User: The target is the HTH-type transcriptional regulator ImmR from Clostridium.

Target sequence: MNNINYIDIGKRIKAERERNGLTREKFSELVSISPTYLSQIELGQRHPSLPTTIKIASTLHISLDFLVYGERALNVNKDDLIDIINHAHEKDLYVLKEILTAILPSVKY

Starting antibody Fv: VH: QVQLVQSGAEVKKPGASVKLSCKASGYTFTDYLINWVRQAPGQGLEWIGRILPKYDTTSYAQKFQGRATLTADESTSTAYMELSSLRSEDTAVYFCAREDIEEENFGFDYWGQGTLVTVSS VL: DIQMTQSPSSLSASVGDRVTITCRASQSIKKYLNWYQQKPGKAPKLLIYAASNLQSGVPSRFSGSGSGTDFTLTISSLQPEDFATYYCQQYYSDEETFGQGTKVEIK

The two are predicted to dock like this:
Amino acid sequence: MNNINYIDIGKRIKAERERNGLTREKFSELVSISPTYLSQIELGQRHPSLPTTIKIASTLHISLDFLVYGERALNVNKDDLIDIINHAHEKDLYVLKEILTAILPSVKY
Amino acid sequence: QVQLVQSGAEVKKPGASVKLSCKASGYTFTDYLINWVRQAPGQGLEWIGRILPKYDTTSYAQKFQGRATLTADESTSTAYMELSSLRSEDTAVYFCAREDIEEENFGFDYWGQGTLVTVSS
Amino acid sequence: DIQMTQSPSSLSASVGDRVTITCRASQSIKKYLNWYQQKPGKAPKLLIYAASNLQSGVPSRFSGSGSGTDFTLTISSLQPEDFATYYCQQYYSDEETFGQGTKVEIK
């Protein structure tokens, strides 16, 4: 009943870490885990905790959805995004713009 | 109850290979790491490698890379370790040990009884 | 490779004694250290994980402390069943290593 693919999660972590030019030693230090735990996570040998997963995703500048589901998380209908924006409070639009502007050039799937 | 039952003692000549088994029971075999550790007579413990049976993903100590091969058979809940190009220094008791994958805190919580491998000419 | 050096290599003690065993890592391993007990002819038994956490079913006379490079296993009041060899294990690096062991013998 586990629909989470930890092999794919580990592969995405490794790929994004390497894209950022980070060794396992350096990256494990940045996310406050051991190099062994990171190696096991990248090989799918160990399930990262939710706090660890969040720290990994934030450090690599990728969404949690992308980390967990990969390209499946990218199948978002533009109309759904437009609806979210249309229902956002005017005060929140600036923050949304700043987030998207900062993130989109760096996002890699 | 969690049990790891290992295969019987082996006597080998230098240059041969040995394949040891570790049959698990009392838990979901595919959800735990199996580590292999050896102990030469009168010596301490030496880590060889680990496998997650669910995906057959392995890690090896550098000393054993290229000589040790870890495999698992889900249908029989059995882990295997093959060591090739045996030398007299490989004479040891070989243990398999279980490791939880859901916790950040590690430890080998259940161990097999050990298998003596003797390498002599 | 992270080398683990245990002290002493062996010790003799009496029932009721306080026994202290140390483990030193060649570099910081934070708290990624386990302690095992092994009796002759038996597999090791996990006592302490993450430097200081007592494994389920292990008597409270066992305790662990330390972080970084220096770690201690303490047996507050040695019992007859505690005469064994004790190993530390680091799991900080990909190359997991054990200390060479400390044998606790009856005096």
């Amino acid at each position: 009943m586990n629909n989470i693919n930890y092999i794919d999660i580990g592969k995405r972590i490794k790929a994004e870490r390497e894209r950022n030019g980070l060794t396992r030693e350096k990256f494990s230090e940045l996310v406050s885990i051991s190099p062994t735990y990171l190696s096991q996570i990248e090989l799918g040998q160990r399930h990262p905790s939710l706090p660890t997963t969040i720290k990994i995703a934030s450090t690599l500048h990728i969404s949690l959805d992308f980390l967990v589901y990969g390209e499946r998380a990218l199948n978002v209908n533009k109309d759904d995004l437009i609806d979210i924006i249309n229902h956002a409070h005017e005060k929140d639009l600036y923050v949304l713009k700043e987030i998207l502007t900062a993130i989109l050039p760096s996002v890699k799937y | 109850q969690v049990q790891l039952v290992q295969s019987g003692a082996e006597v080998k000549k230098p240059g041969a290979s040995v394949k040891l088994s570790c049959k698990a029971s009392g838990y979901t075999f595919t959800d735990y790491l199996i580590n292999w550790v050896r102990q030469a007579p009168g010596q301490g413990l030496e880590w060889i490698g680990r496998i997650l049976p669910k995906y057959d993903t392995t890690s090896y100590a550098q000393k054993f890379q290229g000589r040790a091969t870890l495999t698992a058979d889900e249908s029989t809940s059995t882990a295997y370790m093959e060591l090739s190009s045996l030398r007299s220094e490989d004479t040891a008791v070989y243990f398999c040990a279980r490791e939880d994958i859901e916790e950040e805190n590690f430890g080998f919580d259940y161990w097999g009884q050990g298998t003596l491998v003797t390498v002599s000419s | 490779d992270i080398q683990m050096t245990q002290s002493p290599s062996s010790l003799s003690a009496s029932v009721g004694d306080r026994v202290t065993i140390t483990c030193r890592a060649s570099q910081s391993i934070k708290k990624y250290l386990n302690w095992y007990q092994q009796k002759p002819g038996k597999a090791p038994k996990l006592l302490i994980y993450a430097a200081s956490n007592l494994q389920s079913g292990v008597p409270s006379r066992f305790s662990g402390s330390g972080s970084g490079t220096d770690f201690t296993l303490t047996i507050s009041s040695l019992q007859p069943e505690d005469f064994a060899t004790y190993y530390c294990q680091q799991y900080y690096s990909d190359e997991e290593t054990f200390g060479q062991g400390t044998k606790v013998e009856i005096k």

Advisor: Every structure and binding outcome here comes from computation, not from experiment.

User: Numbering each chain sequentially, what does HC S59N in CDR-H2 do?

Advisor: Predicted binding is essentially unchanged, so the starting design remains the working design. Serine hydrogen-bonds to target Q45, whereas asparagine only grazes target S39, L43 and Q45. That bond appears dispensable.

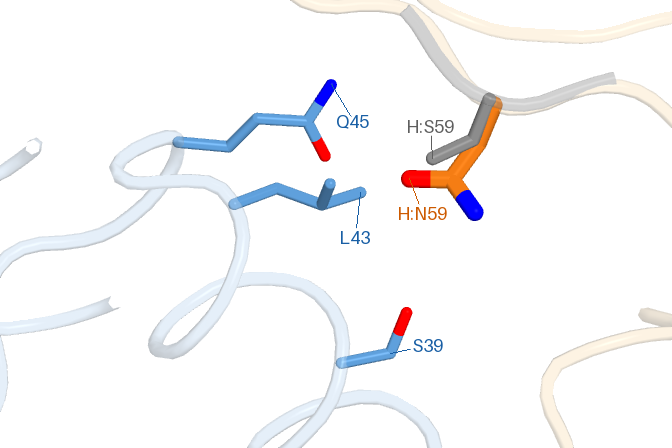
HC S59N beside target S39, L43 and Q45, with the old side chain gray, the new one orange and target residues blue. Throughout, dashed lines are the polar contacts of just the one model drawn; a bond that most other predictions lack is treated as absent in the text.

User: What about LC Y32R in CDR-L1?

Advisor: This edit is predicted to be severely damaging. Tyrosine rests against target S34 and hydrogen-bonds to its backbone. Arginine yields no reliable bound structure, so I can only infer that a flexible, charged chain is a poor substitute for the ring.

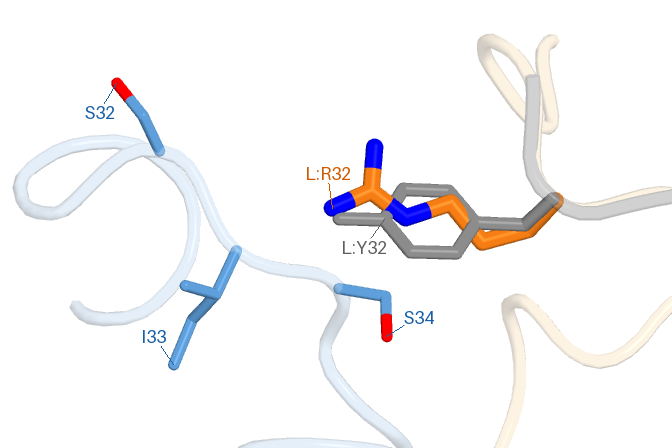
LC Y32R with target S32, I33 and S34.

User: And HC T57Q in CDR-H2?

Advisor: Predicted binding is reduced. Threonine has a backbone-mediated hydrogen bond with target Q45. The glutamine variant cannot be placed with confidence, though a longer side chain may crowd this spot.

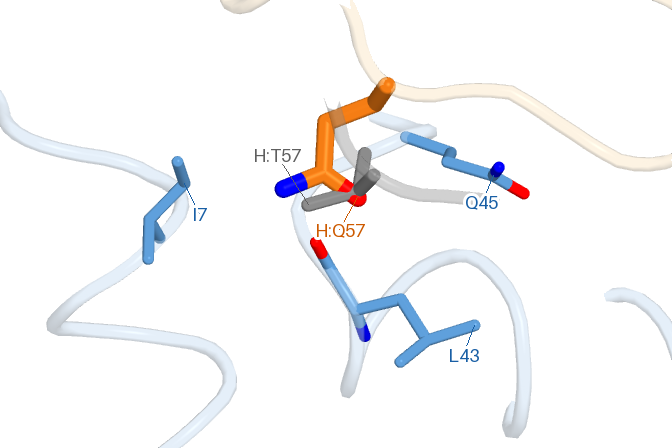
HC T57Q near target I7, L43 and Q45.

User: How does HC E102N in CDR-H3 fare?

Advisor: It is predicted to be tolerated, with no real gain, so E102 stays. Glutamate lies against target H47 and hydrogen-bonds to it, while asparagine makes a backbone hydrogen bond with target R46. One contact may offset the other.

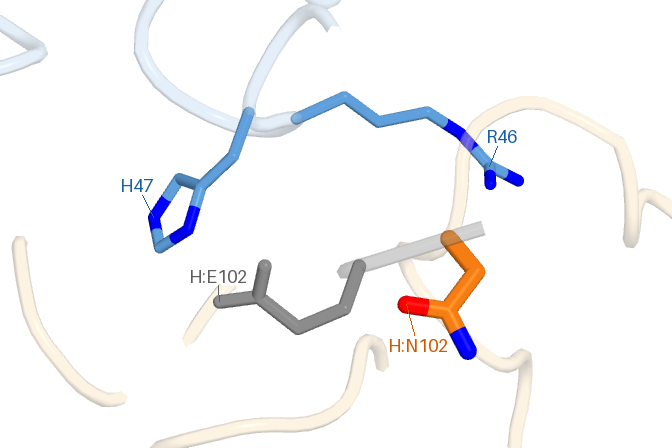
HC E102N alongside target R46 and H47.

User: What happens with HC Y55N in CDR-H2?

Advisor: Predicted binding is improved, and the edit enters the working design. Asparagine keeps tyrosine's contact with target I7 and adds a hydrogen bond to the target G44 backbone, which a compact amide seems well placed to reach. Elsewhere, HC T57 and E104 gain hydrogen bonds to target Q45 and Y37, while a little packing is gained and lost.

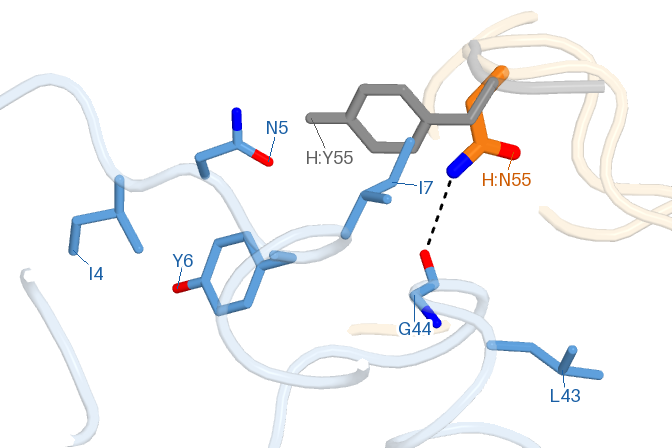
HC Y55N with target I7, L43, G44 and neighbors.

User: With that in place, what about HC L33I in CDR-H1?

Advisor: The prediction is that it is damaging. Both isomers sit against target Q45, but HC E102 loses its packing with target H47, and HC E104 its hydrogen bonds to target Y37 and T52. Branching closer to the backbone may nudge CDR-H3.

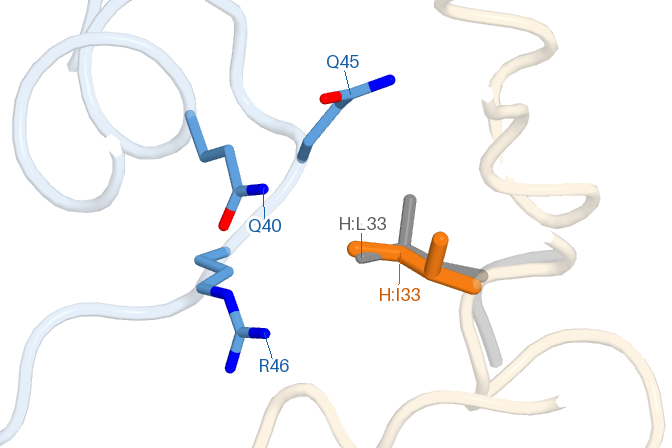
HC L33I near target Q40, Q45 and R46.

User: And HC E99W in CDR-H3?

Advisor: Predicted binding is sharply reduced. Glutamate forms a salt bridge with target R46, which bulky, neutral tryptophan cannot do. No trustworthy complex emerges, so lost charge and crowding are both only possible causes.

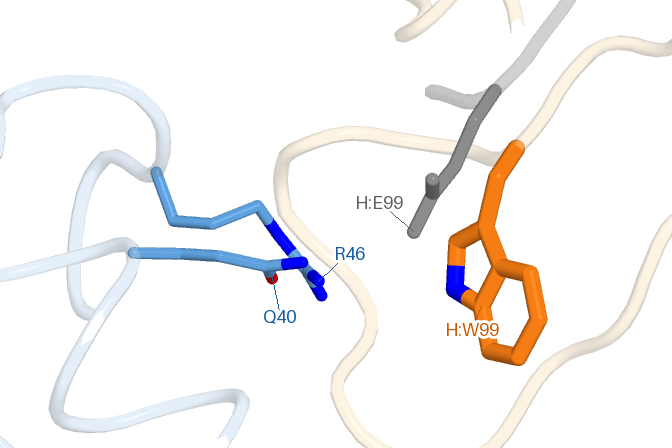
HC E99W beside target Q40 and R46.

User: What does LC Y32W do?

Advisor: It reduces predicted binding. Tryptophan preserves the packing against target I33 and S34 but loses the hydrogen bond to the S34 backbone, and HC E104 loses its bond to target Y37. Taken with the arginine result, this suggests the site favors both tyrosine's ring and its hydroxyl.

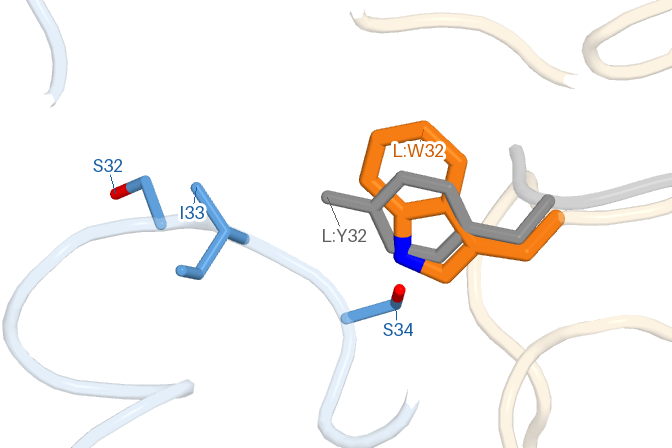
LC Y32W with target S32, I33 and S34.

User: How about HC N55D?

Advisor: The change is predicted to be highly damaging, so N55 stays. Asparagine touches target I7 and bonds to the target G44 backbone, whereas aspartate gives no dependable structure. It cannot donate that hydrogen bond, but the original tyrosine also lacked the bond, so a negative charge near hydrophobic I7 may be an added cost.

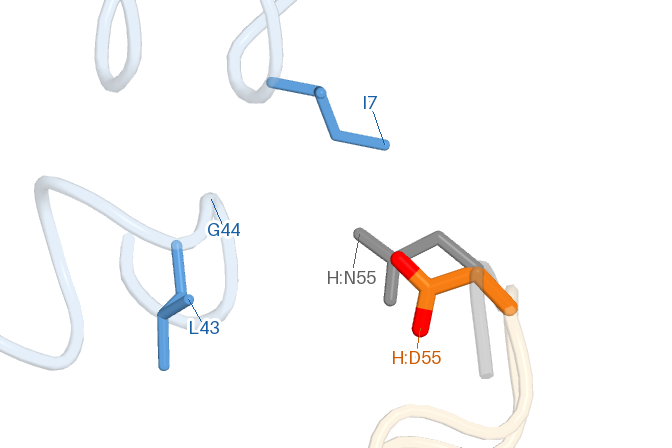
HC N55D near target I7, L43 and G44.

User: What comes of HC I101D in CDR-H3?

Advisor: This is predicted to be advantageous and joins the working design. Isoleucine packs against target R46 and H47 and pairs backbone to backbone with H47, yet aspartate merely brushes R46. The gain may come from the loop resettling: HC E99 and E103 acquire hydrogen bonds to target Q40 and Y37. HC E102 also gives up H47 and takes over from E103 in a backbone bond with R46.

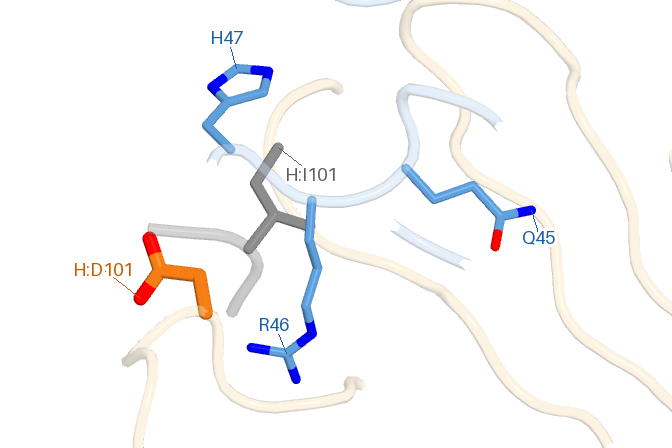
HC I101D with target Q45, R46 and H47.

User: And LC D94I in CDR-L3?

Advisor: Predicted binding is about the same, and the edit is not kept. The backbone hydrogen bond with target T36 persists, and isoleucine adds contact with target S39. The aspartate's charge seems unnecessary.

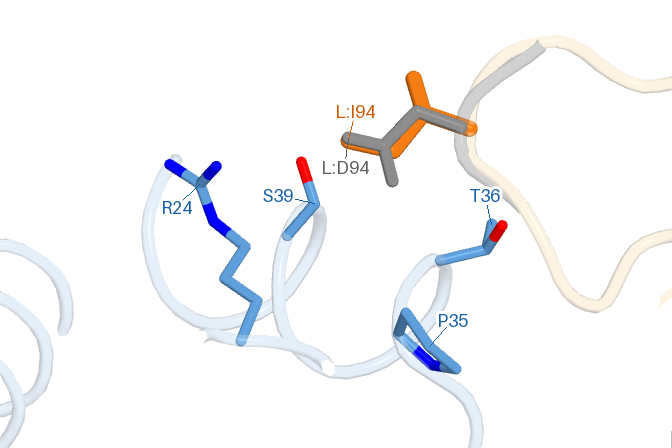
LC D94I near target R24, P35, T36 and S39.

User: What about LC Y92I in the same loop?

Advisor: A large reduction in binding is predicted. Isoleucine retains the packing against target P35 and the backbone bonds with target T36, but loses tyrosine's hydrogen bond to target E25. That implicates the hydroxyl, although the ring's shape may matter too.

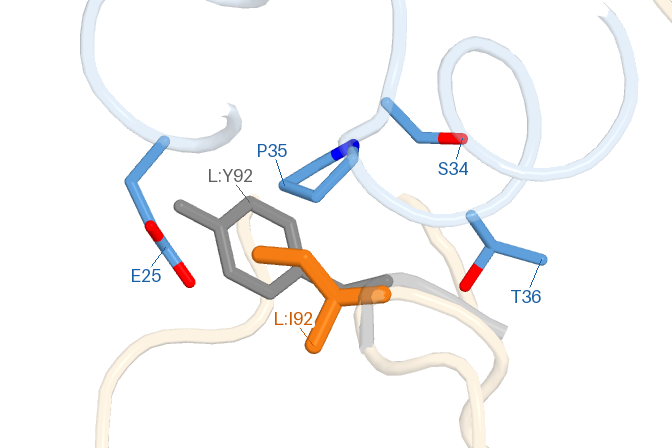
LC Y92I with target E25, S34, P35 and T36.

User: How does HC R50T in CDR-H2 turn out?

Advisor: Predicted binding is reduced. Arginine only skims target T36, Q40 and Q45, and threonine skims Q45 alone. Such faint contacts do not explain the drop.

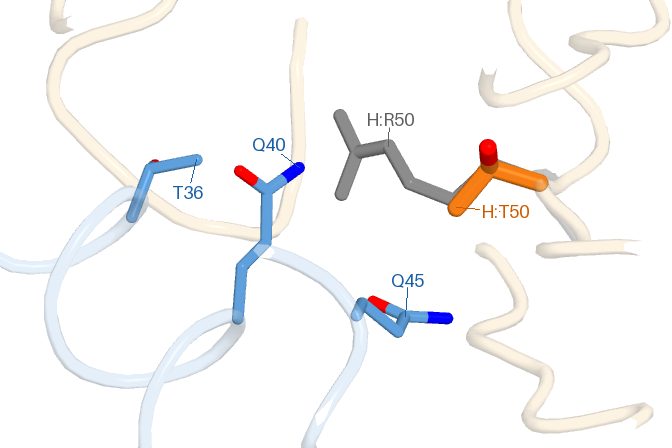
HC R50T beside target T36, Q40 and Q45.

User: And HC E99Y?

Advisor: It is predicted to be damaging. Tyrosine keeps the hydrogen bond to target Q40 but forfeits the salt bridge and packing with target R46. HC L33 picks up contact with R46, while LC K30 and Y92 lose their links to target E29 and E25. Both aromatics tried here fare worse, consistent with R46 favoring an acidic partner.

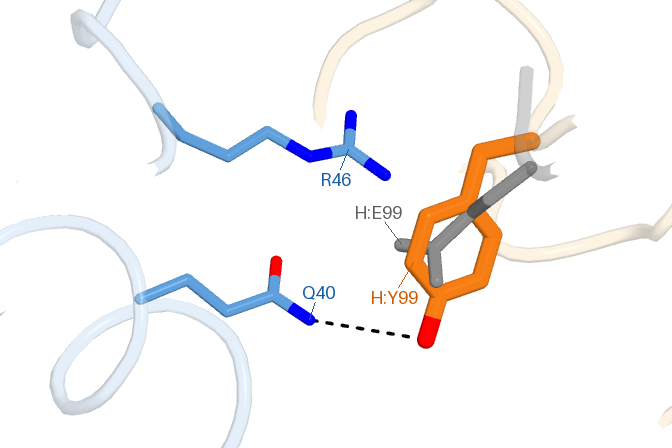
HC E99Y near target Q40 and R46.

User: What does LC D94P do?

Advisor: Predicted binding is improved, and proline is carried into the working design. It trades the backbone hydrogen bond with target T36 for packing against P35 and T36 at the start of a target helix. Since isoleucine brings no gain, the benefit probably reflects proline's shape or its stiffening of CDR-L3 more than hydrophobicity alone.

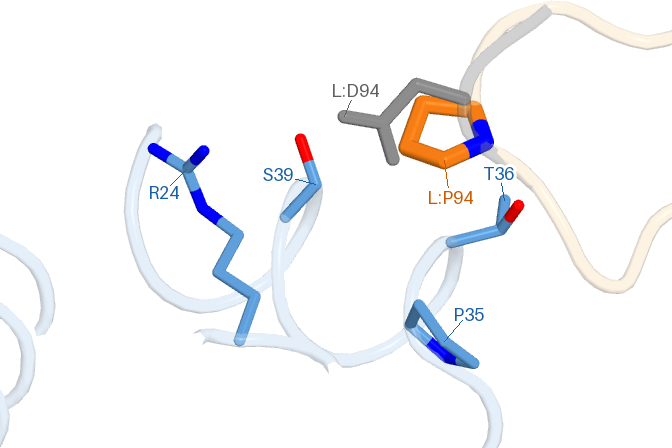
LC D94P with target R24, P35, T36 and S39.

User: What about HC T57A?

Advisor: The edit is predicted to be tolerated without improving anything, so T57 stays. Alanine loses the packing against target Q45 but keeps the backbone hydrogen bond, and HC F106 gains contact with target Q40. Given the glutamine result, this position seems to suit a small residue.

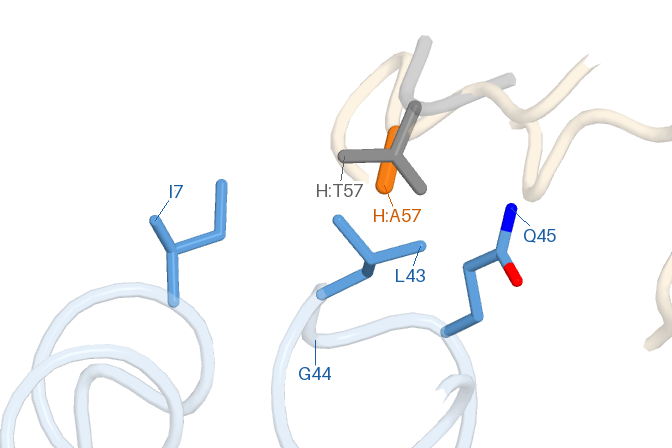
HC T57A near target I7, L43, G44 and Q45.

User: Which design is best overall, and what does this target want?

Advisor: The best carries HC Y55N/I101D and LC D94P. Its predicted binding is greatly improved over the start, with moderate confidence in the modelled interface.

Final sequence: VH: QVQLVQSGAEVKKPGASVKLSCKASGYTFTDYLINWVRQAPGQGLEWIGRILPKNDTTSYAQKFQGRATLTADESTSTAYMELSSLRSEDTAVYFCAREDDEEENFGFDYWGQGTLVTVSS VL: DIQMTQSPSSLSASVGDRVTITCRASQSIKKYLNWYQQKPGKAPKLLIYAASNLQSGVPSRFSGSGSGTDFTLTISSLQPEDFATYYCQQYYSPEETFGQGTKVEIK

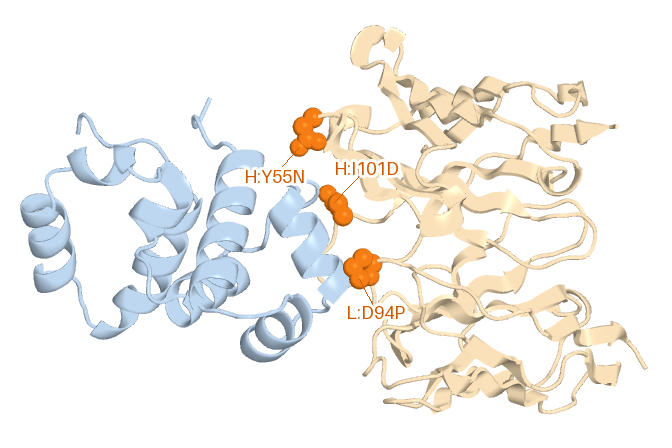
The whole final complex, with the target pale blue, the binder pale orange and side chains that differ from the start as orange spheres.

Along the target loop from G44 to R46, the predictions favor a neutral amide at HC 55 for the G44 backbone, leucine at HC 33 and a small residue at HC 57 beside Q45, and glutamate at HC 99 for R46 and Q40. They prefer aspartate to isoleucine at HC 101, with HC E103 and F106 engaging target Y37, and arginine to threonine at HC 50 for unclear reasons.

Around target S34 to T36, they favor tyrosine at LC 32 and LC 92, the latter reaching target E25, plus proline at LC 94 and CDR-L3 backbone bonds with T36. HC 59 and 102 look more forgiving. The changes to avoid are aromatics at HC 99, aspartate at HC 55, glutamine at HC 57, isoleucine at HC 33 and replacement of either of those LC tyrosines.